The target is an uncharacterized 17.1 kDa protein encoded in the Gp30-rIII intergenic region of Enterobacteria phage T4. Its site combines a largely hydrophobic patch on strands and a loop with a helical surface of mixed polar and nonpolar character.

Target sequence: MSELEIRSNFRWPSCALSNFAQWPFVMDGIQFGGLEGFLQGCKVKNVEQQRRIFGLSGLAAQQAGRSYARAQDRGTLFWLGVPFSRYSPAWKELYTNAYFEAAIQNKGFRDALQASKGKVLKHSIASGLTKDDTILTEAEFIDVLNLLRDSL

Starting minibinder, 83 residues: MIKKQKGNKMLRMRVIPVKSKVTGEPKLAFEFTFSELGTDKYTRLAFITDSKGNIVEFYELSGKKRRALTKKEFEKKLKEAME

At the start, binder Pro17 and Leu28 cover the target's Trp79, Leu80, Val82 and Phe84, while binder Met13, Val15 and Phe30 lie along the helical surface around target Glu93. Binder Lys3 and Arg14 form salt bridges with target Glu93 and Asp28, respectively. All structures and binding effects described here are computed, and none is measured.

The first mutant changes binder proline 26 to leucine, lysine 27 to tyrosine and leucine 28 to aspartate, and is predicted to be highly detrimental to binding. It cannot be placed reliably on the target. Leu28 normally nestles against target Trp79, Val82 and Phe84, so the cost of burying a carboxylate there is a likely cause, though the substitutions are not separated.

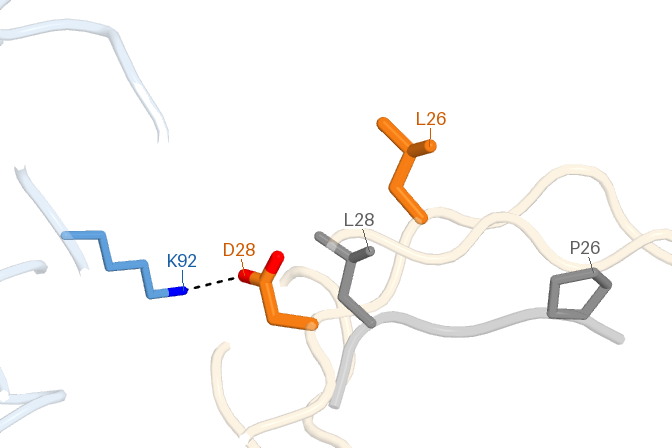
Leucine 28 to aspartate and proline 26 to leucine are shown with target Lys92, the old binder overlaid on the new pose, with old side chains gray, new ones orange and target residues blue. Throughout, dashed lines are the polar contacts of just the one model drawn; only those that persist from model to model count as bonds in the text.

Relative to the starting design, changing methionine 10 to arginine, proline 26 to lysine and leucine 37 to glutamate makes the predicted interaction weaker. Lys26 leans more fully on target Val82, and the other two positions stay off the interface. However, the binder shifts and its Arg14 loses the salt bridge to target Asp28, which may outweigh that gain.

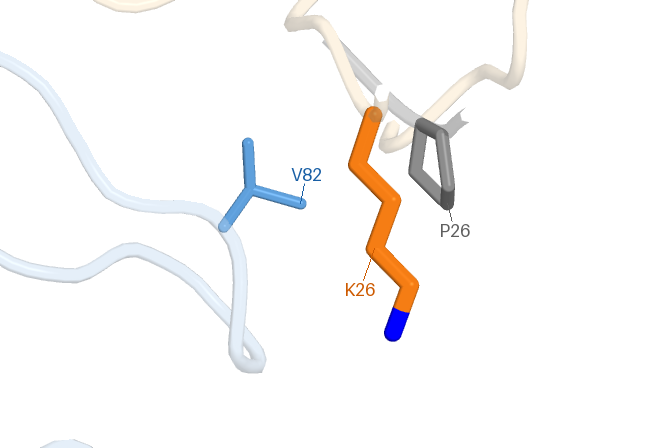
Proline 26 to lysine is shown with target Val82.

Modelling places the mutant with alanine 29 to glutamate and lysine 72 to glutamate about level with the starting design. Neither position holds a lasting contact before or after. The pose moves and the binder's N-terminus trades contacts, with no evident net benefit, so the starting design stays.

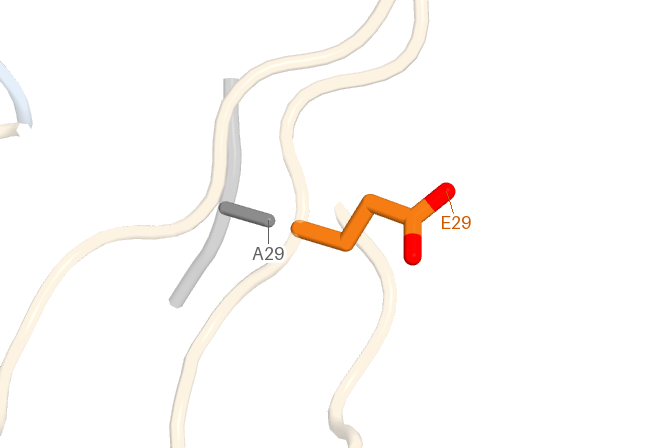
Alanine 29 to glutamate is shown, with no target residue nearby.

Changing lysine 3 to tryptophan, isoleucine 16 to arginine and threonine 23 to aspartate is predicted to harm binding greatly. Position 3 gives up its salt bridge with target Glu93 for contacts with target Glu101 and Ile104, while Arg16 and Asp23 make none. Binder Val15 and Phe30 lose some of their packing against the helical surface, which may contribute.

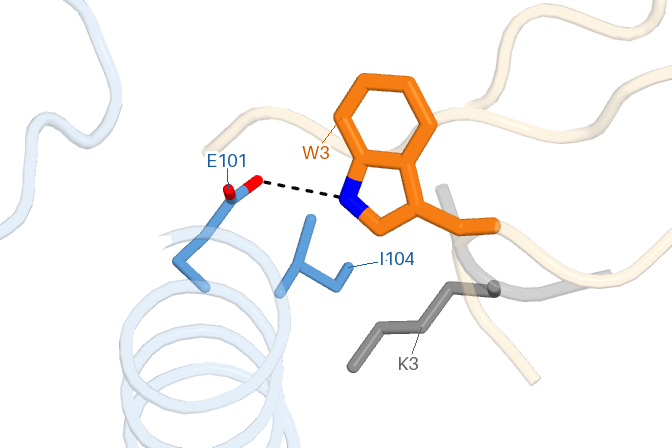
Lysine 3 to tryptophan is shown in overlay with target Glu101 and Ile104.

Relative to the starting design, serine 35 to threonine makes the predicted interaction neither stronger nor weaker. This strand position does not engage the target with either side chain. The binder's N-terminal contacts rearrange and its Arg14 salt bridge lapses, so losing that bridge need not be costly. The substitution is not kept.

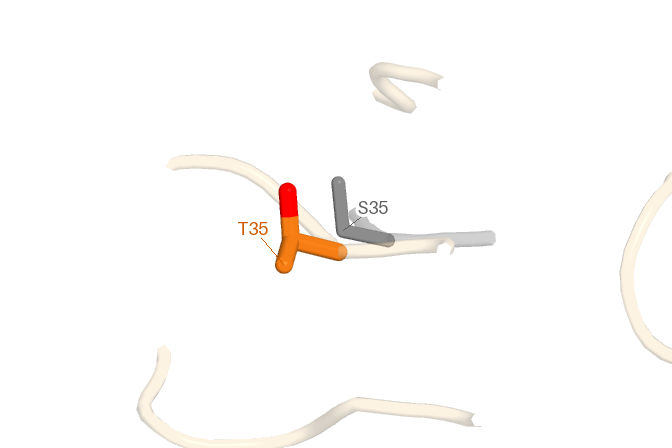
Serine 35 to threonine is shown, with no target residue in range.

Prediction places the mutant with lysine 3 to proline, proline 26 to methionine and lysine 27 to valine above the starting design. Pro3 forfeits the salt bridge to target Glu93, and positions 26 and 27 still only graze target Val82. In the shifted pose, binder Lys4 gains a hydrogen bond to target Asn97, contact with Phe100 and a salt bridge to Glu101. Proline may help by restricting the N-terminal backbone, but the credit belongs to the set. All three carry forward as the best design so far.

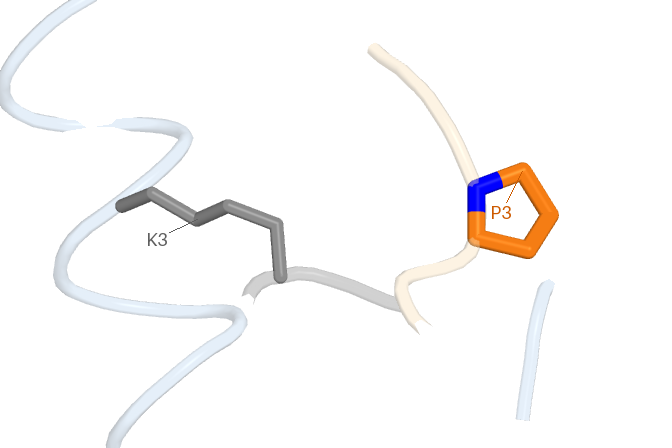
Lysine 3 to proline is shown in overlay, with no target residue nearby.

Applied to this binder, lysine 4 to asparagine, glycine 7 to lysine and asparagine 54 to lysine are predicted to be very detrimental. None of the new side chains holds on to the target. Lys4's contacts with target Asn97, Phe100, Glu101 and Ile104 disappear, as does the backbone hydrogen bond from binder Val15 to target Trp79, so the damage may extend beyond the N-terminus.

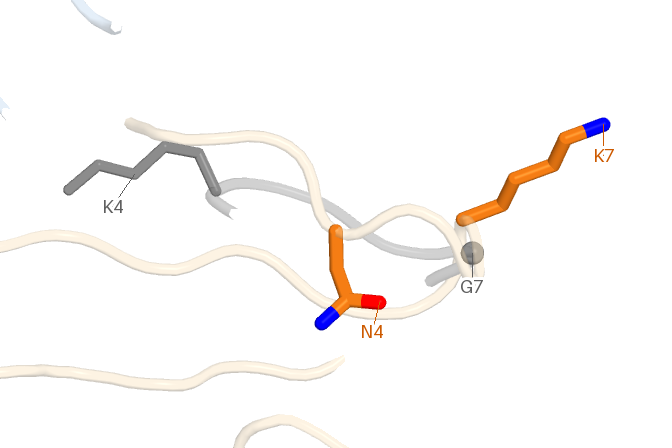
Lysine 4 to asparagine and glycine 7 to lysine are shown in overlay, with no target residue in range.

Relative to the best design so far, changing lysine 4 to valine, valine 15 to methionine and threonine 49 to tryptophan makes the modelled interaction much weaker. Val4 keeps none of the lysine's contacts. Met15 meets target Ala90 and Leu94 but lacks Val15's backbone hydrogen bonds to target Asp28 and Trp79. Trp49 reaches target Pro89, Ala90 and Glu93, yet the binder moves, suggesting that the added bulk displaces its sheet.

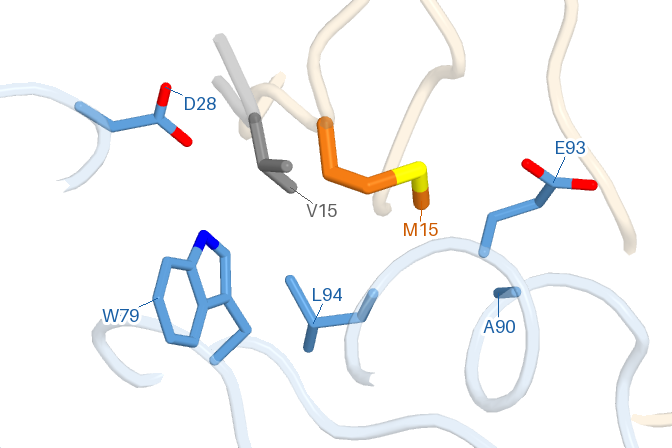
Valine 15 to methionine is shown with target Asp28, Trp79, Ala90, Glu93 and Leu94.

Modelling serine 35 to threonine in the current background places it level with the best design so far, and it is not kept. Position 35 again stays clear of the target. Binder Lys4 lets go while Met1 and Ile2 pick up contacts, suggesting that the N-terminus has several comparable arrangements.

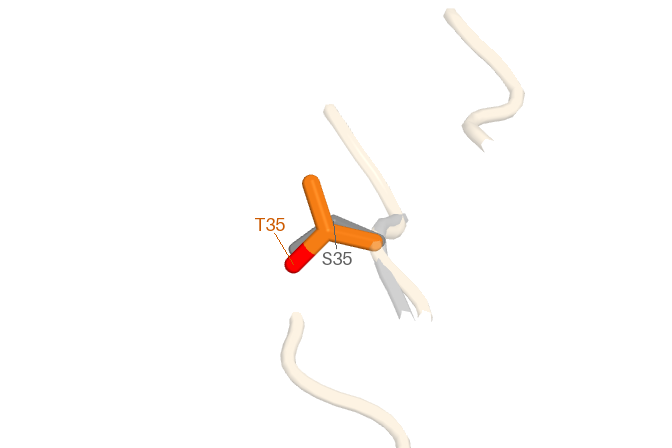
Serine 35 to threonine is shown, with no target residue nearby.

Changing proline 17 to methionine, leucine 28 to alanine and phenylalanine 47 to arginine is predicted to be severely detrimental to binding. No dependable pose emerges. Previously, Pro17 and Leu28 cover the target's hydrophobic patch and Phe47 rests against target Glu93. Alanine is probably too small to fill leucine's place, although either accompanying substitution could also hurt.

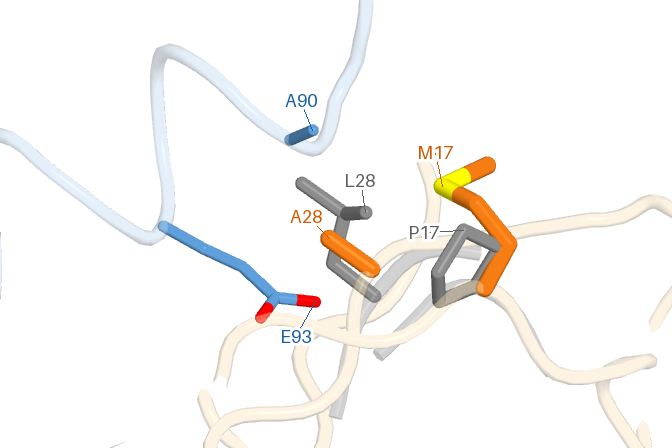
Leucine 28 to alanine and proline 17 to methionine are shown in overlay with target Ala90 and Glu93.

Against the best design so far, phenylalanine 47 to tyrosine with lysine 52 to aspartate weakens the predicted interaction. Tyr47 only brushes target Glu93, and position 52 loses its backbone hydrogen bond with target Ser85. Both contacts loosen, and either could account for the decline.

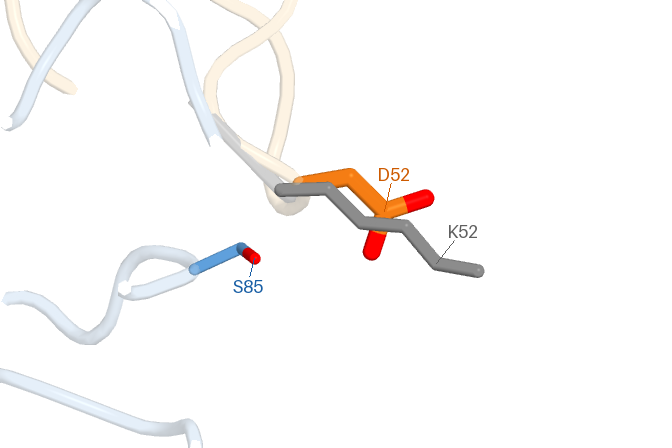
Lysine 52 to aspartate is shown with target Ser85.

Computation places proline 17 to tryptophan with phenylalanine 30 to tryptophan far below the best design so far. The binder's placement becomes uncertain. Pro17 normally fits against target Leu80 and Val82, and Phe30 against target Ala90, Glu93 and Leu94, so two indole rings may be more than these surfaces can accommodate.

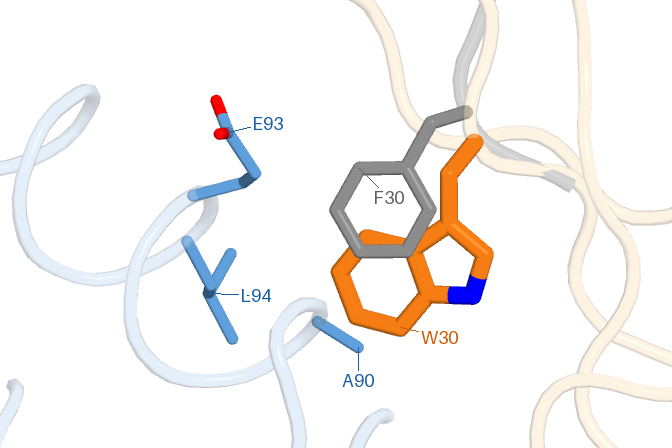
Phenylalanine 30 to tryptophan is shown with target Ala90, Glu93 and Leu94.

Applied to this binder, methionine 1 to glutamate with glycine 53 to tyrosine is predicted to be slightly detrimental. Glu1 sits near target Glu101, where like charges probably repel. Tyr53 replaces a backbone hydrogen bond to target Ala90 with bonds to the backbone of target Tyr87 and Ser88, plus packing against Ser88 and Pro89, which may partly compensate.

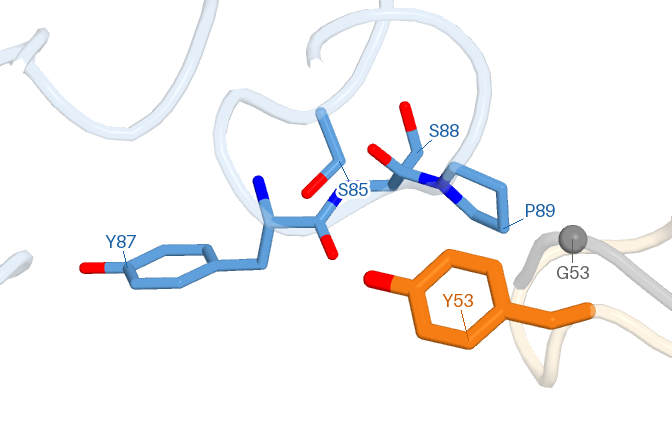
Glycine 53 to tyrosine is shown in overlay with target Ser85, Tyr87, Ser88 and Pro89.

Relative to the best design so far, phenylalanine 34 to isoleucine with serine 35 to threonine makes the predicted interaction stronger. Neither residue engages the target, and a new contact between binder Met1 and target Leu147 explains little. Since Thr35 alone is neutral, the gain points to Ile34 or the pairing, perhaps because beta-branched residues favor a strand. Both carry forward.

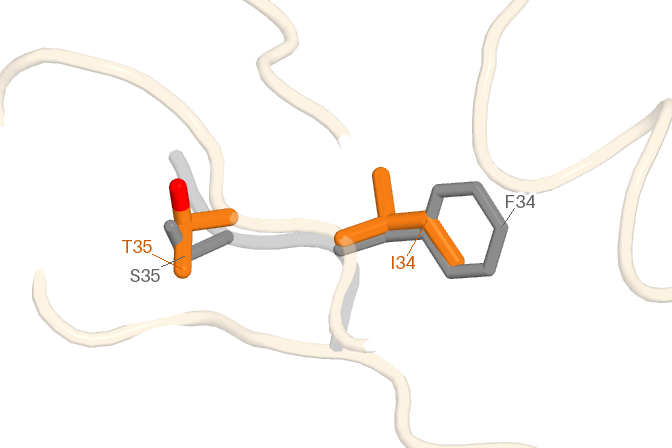
Phenylalanine 34 to isoleucine and serine 35 to threonine are shown, with no target residue in range.

Modelling places the mutant with lysine 4 to phenylalanine, leucine 28 to tyrosine and glycine 53 to serine far below the best design so far. It yields no trustworthy pose. Tyrosine may be too large and polar for leucine's seat against target Trp79, Val82 and Phe84. Removing the charge of binder Lys4 or the backbone freedom of Gly53 could add to the loss.

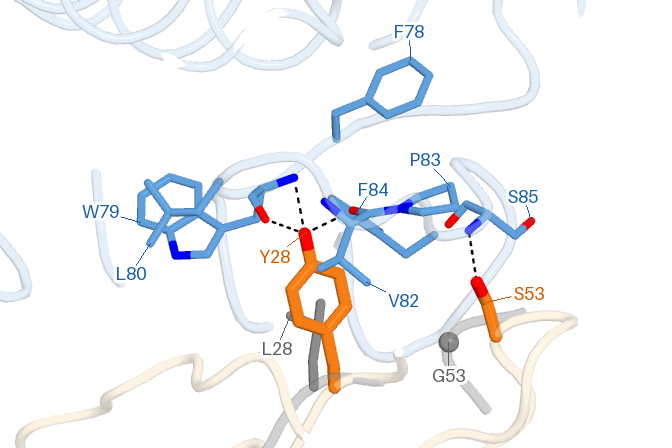
Leucine 28 to tyrosine and glycine 53 to serine are shown with target residues including Trp79, Val82 and Phe84.

On its own, phenylalanine 30 to valine is predicted to be detrimental to binding. Val30 still meets target Ala90 and Glu93 but no longer reaches Leu94, and the pose shifts. The phenyl ring apparently spans this helical surface in a way the shorter side chain cannot.

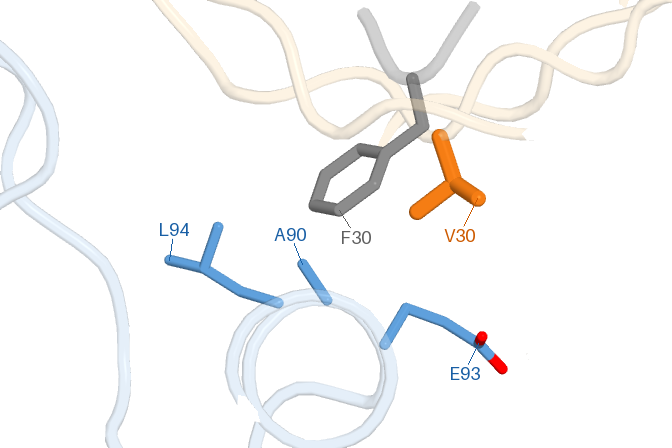
Phenylalanine 30 to valine is shown with target Ala90, Glu93 and Leu94.

Compared with the best design so far, phenylalanine 32 to leucine strengthens the predicted interaction. Phe32 only skims target Glu93, and Leu32 has no lasting contact. The binder resettles, with its Met1 backbone hydrogen bonding to target Glu93 and Asn97 and its Ile2 replacing Lys4 against target Phe100. The benefit seems indirect, possibly from room freed by the smaller side chain. Leu32 carries forward.

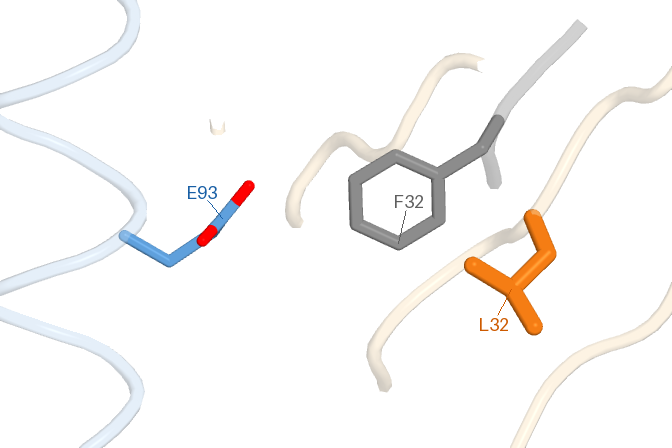
Phenylalanine 32 to leucine is shown with target Glu93.

Prediction places proline 17 to phenylalanine with methionine 26 to valine below the best design so far. Phe17 touches the same target residues as proline, Trp79, Leu80 and Val82, and position 26 remains marginal. Binder Arg12 gains a salt bridge to target Glu101, while binder Met13 loses a backbone hydrogen bond to target Asn97. This exchange does not clearly explain the drop.

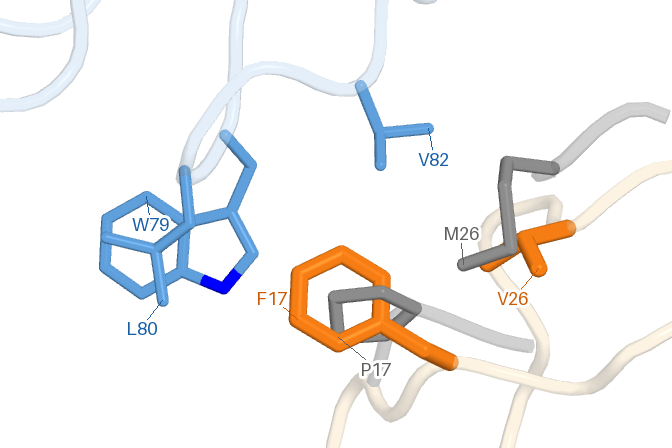
Proline 17 to phenylalanine and methionine 26 to valine are shown with target Trp79, Leu80 and Val82.

The best design overall combines lysine 3 to proline, proline 26 to methionine, lysine 27 to valine, phenylalanine 32 to leucine, phenylalanine 34 to isoleucine and serine 35 to threonine. It is predicted to bind far better than the start, with a confidently modelled interface.

Final sequence: MIPKQKGNKMLRMRVIPVKSKVTGEMVLAFELTITELGTDKYTRLAFITDSKGNIVEFYELSGKKRRALTKKEFEKKLKEAME

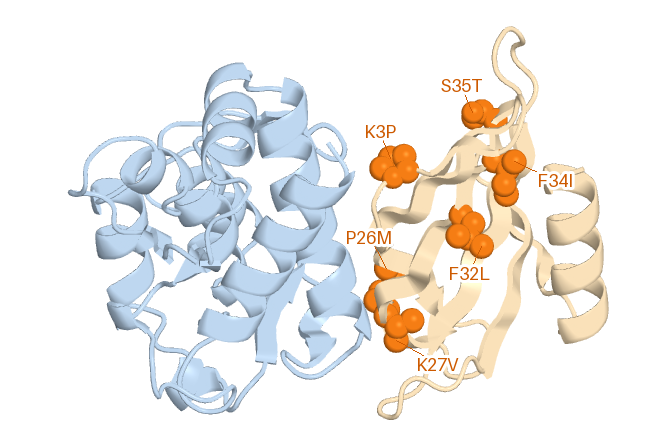
The whole final complex is shown with the target pale blue, the binder pale orange and side chains that differ from the start as orange spheres.

For this target, the predictions favor a binder sheet presenting closely fitted hydrophobic side chains. Binder Pro17 and Leu28 cover target Trp79, Leu80, Val82 and Phe84, while binder Met13, Val15 and Phe30 cover target Pro89, Ala90, Glu93 and Leu94. The clearest evidence is for phenylalanine at position 30, where valine alone does worse. Leucine at 28, proline at 17 and valine at 15 also appear preferred, though their replacements always come with other substitutions.

Around that core, the favored binder pairs Arg14 with target Asp28, offers backbone hydrogen bonds from Met1 and Met13 to target Asn97, and lays nonpolar Ile2 and Pro3 against target Phe100. These contacts vary between models and deserve less weight. The predicted gains come from positions with little direct contact, including aliphatic residues in place of phenylalanine at 32 and, alongside Thr35, at 34. The predictions argue against charging, shrinking or enlarging binder position 28, adding bulk at 15, 17 or 30, and, more tentatively, placing an acidic side chain beside target Glu101.